# Designing an antibody Fv against a MerR-type HTH protein

The starting design is an antibody Fv set against a largely helical surface of an HTH merR-type domain-containing protein from unclassified Candidatus Omnitrophota. All structures and binding effects here are computed, and only experiments could confirm them.

Target, possibly one domain of the protein: MATSSRLYGSIEAAKEIGISLRQLYHWVDSLRVVTPKRYPYGMRKFRRFTEKDILTLRKMKEIVDWGYTLTAAVNMLKEQQSTSDGTANHE

Starting design: VH: QVQLVQSGAEVKKPGSSVKVSCKASGGTSTLLGISWVRQAPGQGLEWMGGILSLFGLPNYAQKFQGRVTITADESTSTAYMELSSLRSEDTAVYYCARKGNDYDSTSPSSWQAFAIWGQGTTVTVSS VL: QSALTQPASVSASPGQSITISCTGTSSEQVNPPRASWYQQHPGKAPKLLIFDASKRSSGVSHRFSGSKSGNTASLTISGLQAEDEADYYCSSLTHGPRIVFGTGTKVTVL

Here is the predicted structure of the unmutated complex.
Amino acid sequence: MATSSRLYGSIEAAKEIGISLRQLYHWVDSLRVVTPKRYPYGMRKFRRFTEKDILTLRKMKEIVDWGYTLTAAVNMLKEQQSTSDGTANHE
Amino acid sequence: QVQLVQSGAEVKKPGSSVKVSCKASGGTSTLLGISWVRQAPGQGLEWMGGILSLFGLPNYAQKFQGRVTITADESTSTAYMELSSLRSEDTAVYYCARKGNDYDSTSPSSWQAFAIWGQGTTVTVSS
Amino acid sequence: QSALTQPASVSASPGQSITISCTGTSSEQVNPPRASWYQQHPGKAPKLLIFDASKRSSGVSHRFSGSKSGNTASLTISGLQAEDEADYYCSSLTHGPRIVFGTGTKVTVL
Repeated sequence: MATSSRLYGSIEAAKEIGISLRQLYHWVDSLRVVTPKRYPYGMRKFRRFTEKDILTLRKMKEIVDWGYTLTAAVNMLKEQQSTSDGTANHE
Repeated sequence: QVQLVQSGAEVKKPGSSVKVSCKASGGTSTLLGISWVRQAPGQGLEWMGGILSLFGLPNYAQKFQGRVTITADESTSTAYMELSSLRSEDTAVYYCARKGNDYDSTSPSSWQAFAIWGQGTTVTVSS
Repeated sequence: QSALTQPASVSASPGQSITISCTGTSSEQVNPPRASWYQQHPGKAPKLLIFDASKRSSGVSHRFSGSKSGNTASLTISGLQAEDEADYYCSSLTHGPRIVFGTGTKVTVL
């Protein structure tokens, strides 16, 4: 199916995922769970999150809420994405 | 308000399998990690396992490893628990349960505390 | 598979306070906070009272309070009322991560 074109700012993304803005910056900047594009606006940079980014971050929150460590959660997401990327989609 | 609605009562023979469904409805209809908890007559609560609904990873109590299969279908907001090789001691009420809202600091969101429970499904195993 | 240990029963008169303990082994320790508490009346699904060791779930009376010390969680019911007669269960995350319930406590109001 076609990917959504909707983009989320950092505050909107944090609210959609159910985490604090500080947690979002940690997960994005330190743990590199997703790599959203950044756009300049004046002297600041704004992150734009895709719906795929939001889904990945919601999975991260789900894993962490279940009691897994941050390190384990990151590894679990990377392994799932690697498996998914290795499967050819022919449709 | 999110509600969990389970499938109806079942009567099963030993050696067969049962599959119980749990549909989330009301509000934003995502499963947020569903657990299955059973309670035999006159006994305590027993966690069987759960599933990370978005990620799709089940996690089972050791006692049920190999007999239980927990799945989730996010497109229908429905989770399933299947228990195989049924015995009379599997007679119980089976509940699905999940954590509360993510954004309310007075609600359990991070610690697998079960704020929301299904109505329970009675499974009777008898010959 | 281990369970959290609770007293089998506790009884007291209306207006009194009771405390229910929930003790795990050292191998049951997981990320803090760990304990939740549930009330269950006969024929009904459990109702969450306390999460995160000491936080009351929405709509739960302030007569219910939770605490923890070491590997023991406690539920206190103050001003005991007839409707508090029920079974009470604690739960916690364990390694792996899995959830374990306590053995259950029947509270009788005399």

Numbering is sequential along each chain, and binder residues are marked VH or VL. In CDR-H2, VH L52, L54 and F55 together cover target R58, E62, I63, W66, M76, L77 and Q80, while the backbone of VH S53 to F55 hydrogen-bonds to target E62. VH W47 and VL P97 also lie against target W66, and VH K99 forms a salt bridge with target D65.

Each mutant is built on and compared with the reference, the best design so far.

## 1. VH L52→I and F55→W

What follows from VH L52→I combined with VH F55→W?

Prediction: A large loss, with no reliable pose. In the reference, VH L52 rests on target E62, I63 and W66, and VH F55 on target I63, M76, L77 and Q80. The larger indole may crowd this patch, but the two changes cannot be separated.

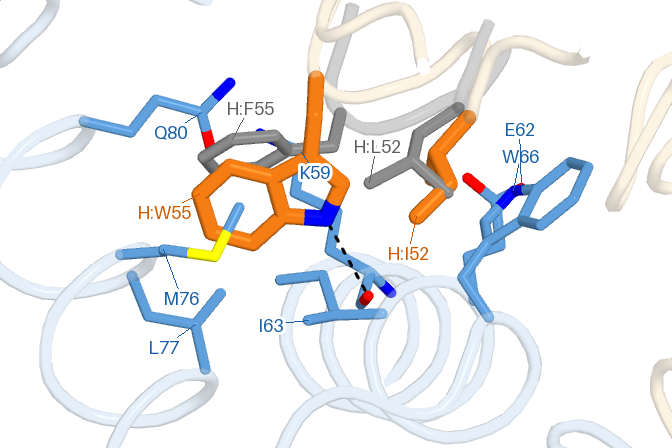
VH F55→W and L52→I near target E62, I63, W66 and M76, with old side chains gray, new ones orange and target residues blue. Throughout, dashed lines are the polar contacts of just the one model drawn; the text follows the consensus of the predictions, so the two can differ.

## 2. VH T30→R and D104→N

How does a mutant with VH T30→R and VH D104→N fare?

Prediction: It is a better predicted binder and becomes the reference. In CDR-H1, VH T30 only grazes target R58. The long arginine lies against R58, despite their like charges, and forms a salt bridge with target E16. VH 104 has no lasting contact as either residue, so the bridge is the likelier cause, though neither change is tested alone.

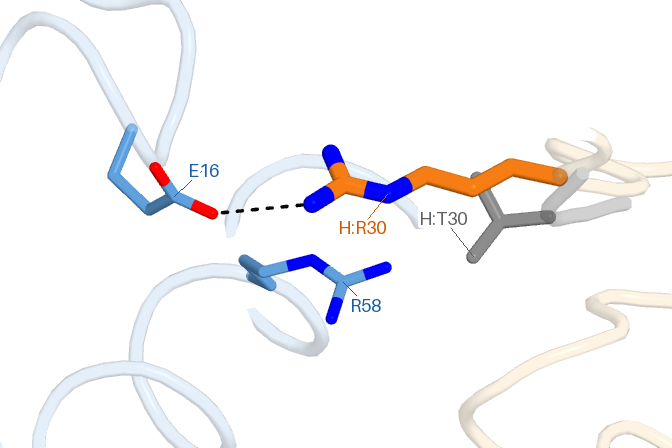
VH T30→R with target E16 and R58.

## 3. VH L52→Y and S109→R

What happens with VH L52→Y and, in CDR-H3, VH S109→R?

Prediction: The mutant is far less likely to bind, by the model, and has no dependable pose. Tyrosine may be too bulky for the space VH L52 fills against target E62, I63 and W66. VH S109 has no persistent contact to lose, but the added arginine could also contribute.

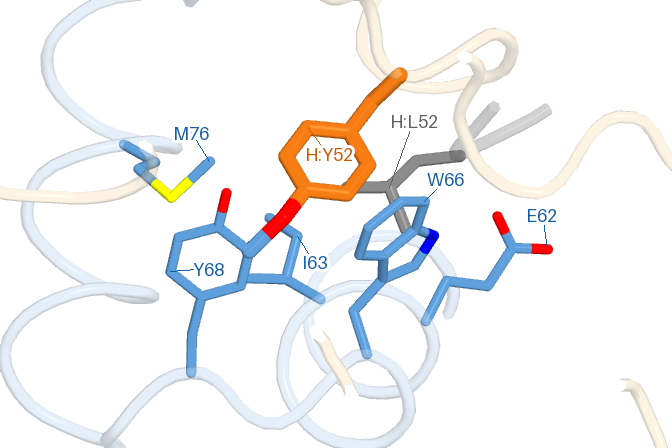
VH L52→Y beside target E62, I63 and W66.

## 4. VH L52→V and VL L93→W

Do VH L52→V and VL L93→W help or hurt?

Prediction: They bring a loss. Valine touches the same target residues as leucine, but the neighbouring VH F55 loses its backbone hydrogen bond to target E62. In CDR-L3, VL L93 brushes target W66, whereas tryptophan finds no stable contact. The shorter valine may seat CDR-H2 less well, although either change could be responsible.

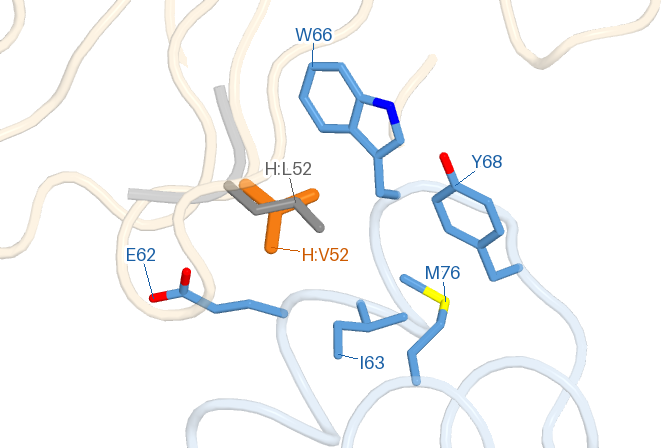
VH L52→V beside target E62, I63 and W66.

## 5. VH L52→I

What does VH L52→I do alone?

Prediction: Modelled binding is about the same, and the reference stays. Isoleucine keeps leucine's contacts and adds target Y68, while VH R30 gains a hydrogen bond to the backbone of target E16. However, VH F55 loses its backbone bond to target E62, so the effects may cancel.

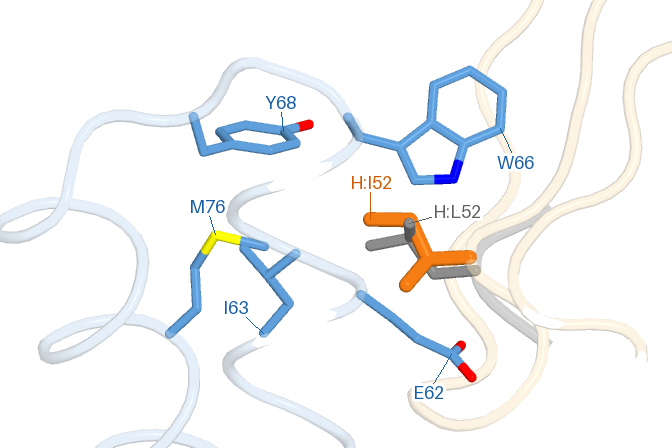
VH L52→I among target E62, I63, W66 and Y68.

## 6. VH Q112→G

Does VH Q112→G, which removes a CDR-H3 side chain, matter?

Prediction: The mutant is about as likely to bind, by the model, and is not kept. Neither residue holds a contact with the target, which fits a side chain that contributes little in this pose.

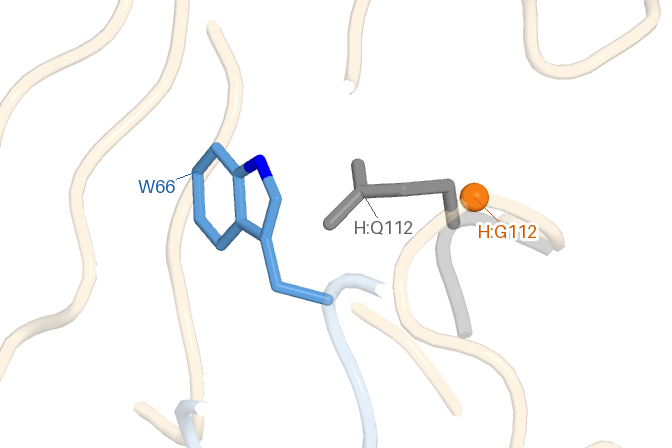
VH Q112→G near target W66.

## 7. VH W111→Y

What is the effect of VH W111→Y in CDR-H3?

Prediction: A gain, and this mutant is the new reference. Tryptophan lies against target D65 and W66. Tyrosine keeps both, adds target E62 and forms a backbone-to-backbone hydrogen bond with D65, while VH K99 also settles against D65. The smaller ring plausibly lets the loop approach the helix more closely.

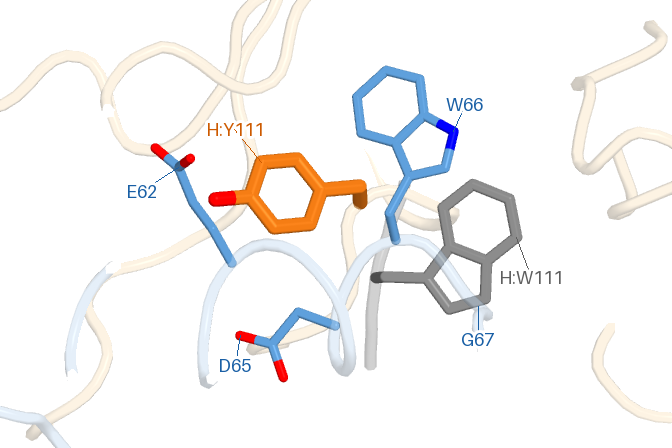
VH W111→Y with target E62, D65 and W66.

## 8. VH S53→T, F55→L and S110→Y

How do VH S53→T, F55→L and S110→Y work together?

Prediction: They make a poorer predicted binder. Threonine keeps the backbone bond to target E62 and adds a side-chain bond. VH 110 goes from skimming target D65 to resting on target G67. Leucine at VH 55, however, meets target K59 and I63 while giving up M76, L77 and the backbone bonds to E62 and Q80, probably outweighing the additions.

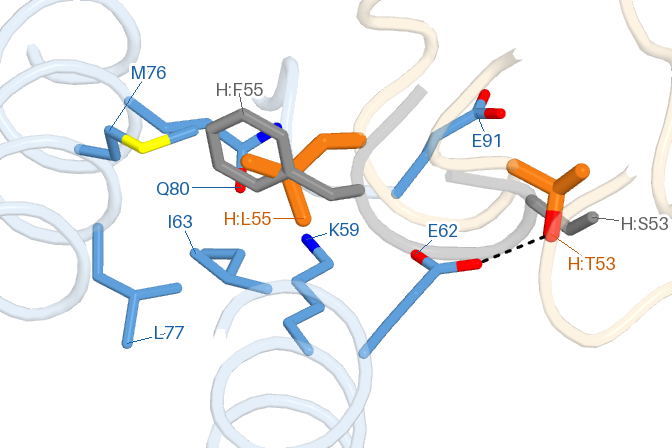
VH F55→L and S53→T near target K59, E62, I63 and M76.

## 9. VH S53→G, L54→F and F55→H

What comes of the adjacent changes VH S53→G, L54→F and F55→H?

Prediction: A large loss, with a shifted pose. All three positions lose their backbone bonds to target E62. VH 54 moves from target R58 and E62 to K59, I63 and Q80, and the more polar histidine retains only target M76. VH R30 swaps its salt bridge from target E16 to E62. The original loop seems to set how the Fv docks.

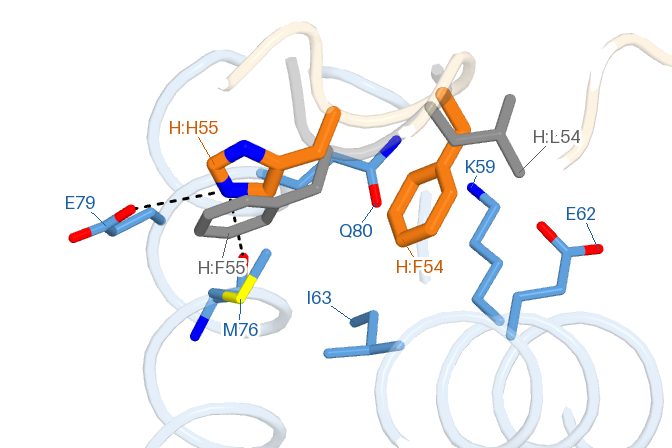
VH L54→F and F55→H near target K59, I63, M76 and Q80, with the reference overlaid on the mutant's pose.

## 10. VH R30→Y, L52→Y and F55→Y

What results from VH R30→Y, L52→Y and F55→Y?

Prediction: A much poorer predicted binder, whose placement is uncertain. Tyrosine cannot reproduce the salt bridge from VH R30 to target E16. At VH 52 and 55 it brings extra bulk and hydroxyl groups to the greasy surface around target I63. Any of these could be harmful.

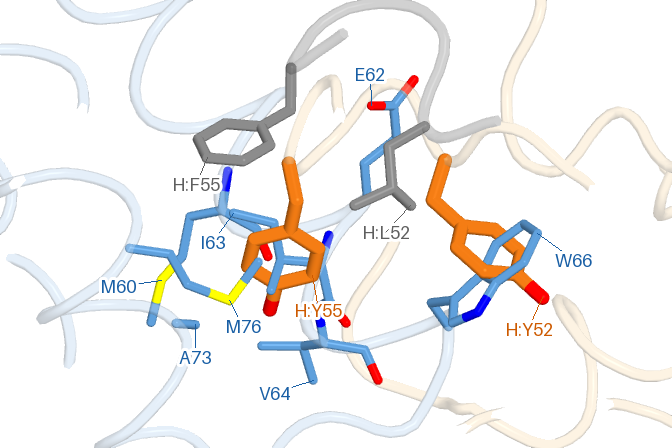
VH F55→Y and L52→Y near target I63, W66 and M76, with the mutant overlaid on the reference pose.

## 11. VH F55→L

How does VH F55→L fare by itself?

Prediction: The mutant is less likely to bind, by the model. Leucine keeps target I63 and Q80 and picks up K59, but loses M76, L77 and the backbone bond to E62. VL P97 also loses a backbone bond to target W66. Hydrophobicity alone appears insufficient here, since the phenyl ring spans a patch that leucine cannot.

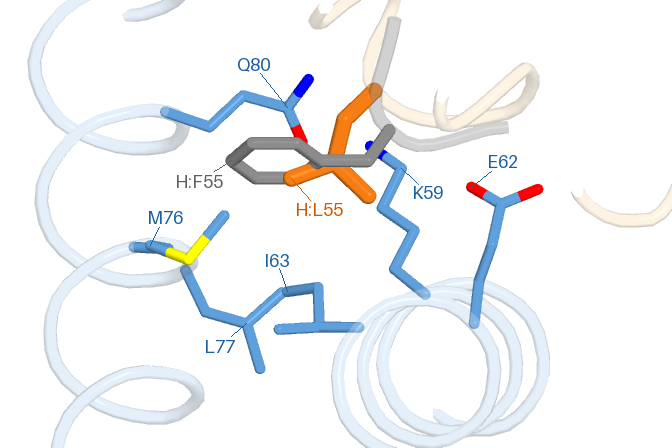
VH F55→L with target K59, I63, M76, L77 and Q80.

## 12. VH R30→Y, L52→V and L57→A

Where do VH R30→Y, L52→V and L57→A lead?

Prediction: To a large loss, without a trustworthy pose. The charge that pairs with target E16 is gone, and two CDR-H2 leucines shrink: VH L52, which sits on target I63 and W66, and VH L57, which lightly touches target Y68 and M76. Lost charge pairing and thinner hydrophobic cover may add up.

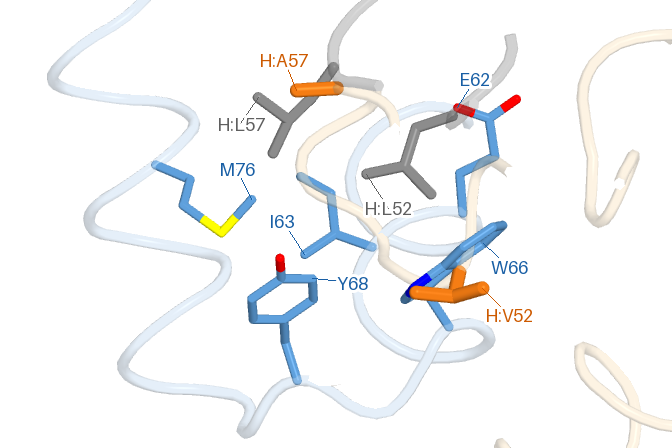
VH L52→V and L57→A near target I63, W66, Y68 and M76, with the mutant overlaid on the reference pose.

## 13. VH F55→L and VL A35→L

What happens when VH F55→L is paired with VL A35→L in CDR-L1?

Prediction: The result is a poorer predicted binder. Leucine at VH 55 again misses target M76 and L77, and the salt bridge from VH R30 to target E16 disappears. VL 35 has no lasting target contact before or after. The phenylalanine's removal could account for the loss, as it does in mutant 11.

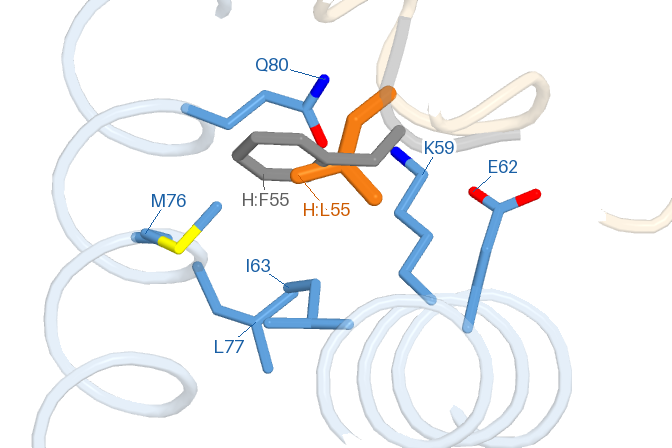
VH F55→L beside target I63, M76, L77 and Q80.

## 14. VH L52→I

What does VH L52→I do now that the reference carries VH Y111?

Prediction: It is a loss. As in mutant 5, isoleucine adds target Y68 while VH F55 loses its backbone bond to target E62. The contacts do not clearly explain why the trade is neutral there and costly here. A conservative change can evidently depend on its background.

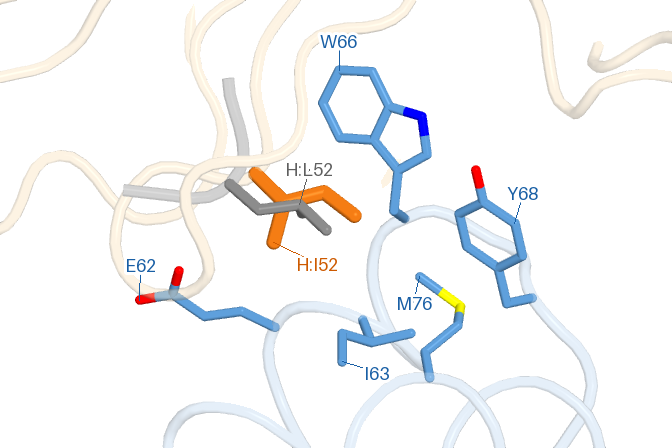
VH L52→I with target E62, I63, W66 and Y68.

## 15. VH R30→F, L54→Y and L57→V

How does the Fv respond to VH R30→F, L54→Y and L57→V?

Prediction: It is far less likely to bind, by the model, and its pose moves. Phenylalanine loses the arginine's hold on target E16 and R58. Tyrosine leaves target R58 and E62 for K59 and Q80, and valine rests on target M76. VH K99 gains a salt bridge to target E62, which apparently cannot replace the CDR-H2 backbone bonds lost there.

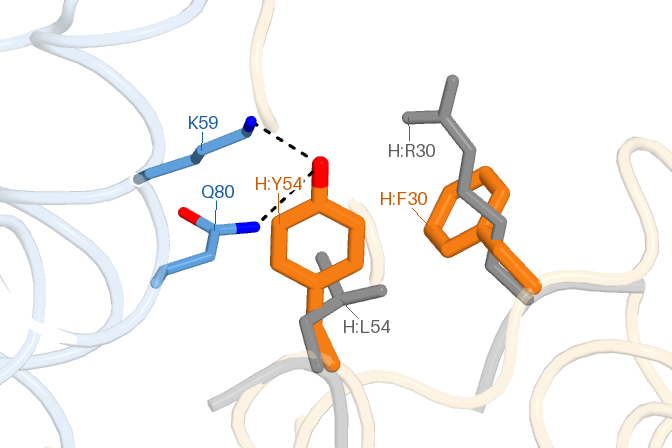
VH L54→Y and R30→F with target K59 and Q80, the reference overlaid on the mutant's pose.

## 16. VH L32→I, S35→F and L54→V

What do VH L32→I, S35→F and L54→V produce?

Prediction: A much poorer predicted binder with no credible pose. VH L32 and S35 only graze target E62 and W66, respectively, while VH L54 lies on target R58 and E62. A ring replacing the small serine might crowd the site, and valine might fall short of the helix, but the cause is unresolved.

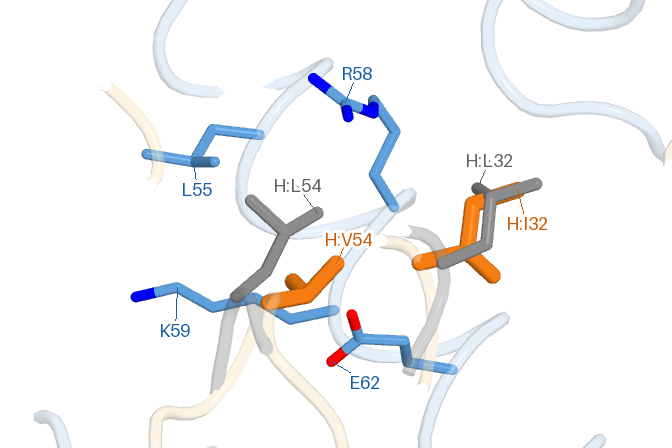
VH L54→V and L32→I near target R58, K59 and E62, with the mutant overlaid on the reference pose.

## 17. VH L32→G, T106→D and S110→Y

What is the outcome of VH L32→G, T106→D and S110→Y?

Prediction: A gain, carried forward with a shifted pose. VH 32 still just brushes target E62, and VH 106 still lacks a stable contact. VH 110, which as serine skims target D65, now lays a ring on target V64 and L70. VH K99 trades its salt bridge with target D65 for a hydrogen bond to the backbone of W66, and VH Y111 leaves D65. The new hydrophobic contact may help, but the same tyrosine sits elsewhere in mutant 8, a predicted loss, so the credit belongs to the combination.

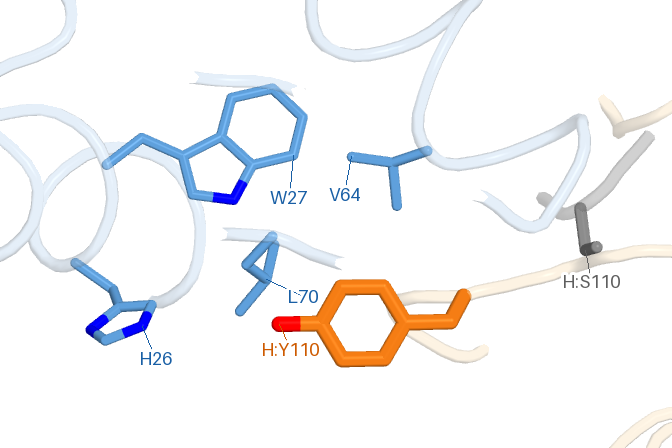
VH S110→Y with target V64 and L70, the reference overlaid on the mutant's pose.

## What this target wants

Mutant 17 is the best design overall, a far better predicted binder than the start, with a confidently modelled interface. It carries VH T30→R, L32→G, D104→N, T106→D, S110→Y and W111→Y.

Final design: VH: QVQLVQSGAEVKKPGSSVKVSCKASGGTSRLGGISWVRQAPGQGLEWMGGILSLFGLPNYAQKFQGRVTITADESTSTAYMELSSLRSEDTAVYYCARKGNDYNSDSPSYYQAFAIWGQGTTVTVSS VL: QSALTQPASVSASPGQSITISCTGTSSEQVNPPRASWYQQHPGKAPKLLIFDASKRSSGVSHRFSGSKSGNTASLTISGLQAEDEADYYCSSLTHGPRIVFGTGTKVTVL

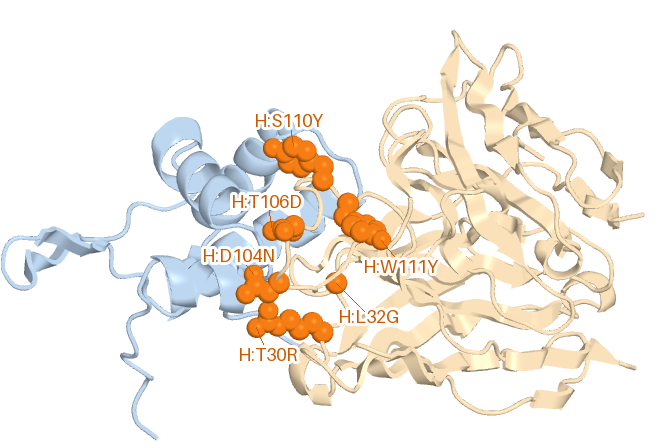
The final complex, with the target pale blue, the binder pale orange and side chains that differ from the start as orange spheres.

The predictions favor an intact CDR-H2: leucine at VH 52 against target I63 and W66, leucine at VH 54 along target R58 and K59, and phenylalanine at VH 55 reaching target M76 and L77. The backbone of VH 53 to 55 should keep its hydrogen bonds to target E62. Target W66 stays surrounded, with VH W47, VH K99, VL P97 and VL I99 all contributing.

Around this core, the predictions favor a long, positive side chain at VH 30 to pair with target E16, and tyrosine over tryptophan at VH 111. Tyrosine at VH 110 suits a pose in which it reaches target V64 and L70.

They argue against shrinking VH F55 or giving up the backbone bonds to target E62 for new side-chain contacts. Aromatics at VH 30, 52 or 54, and other rings at VH 55, appear only in large predicted losses, though always alongside other changes.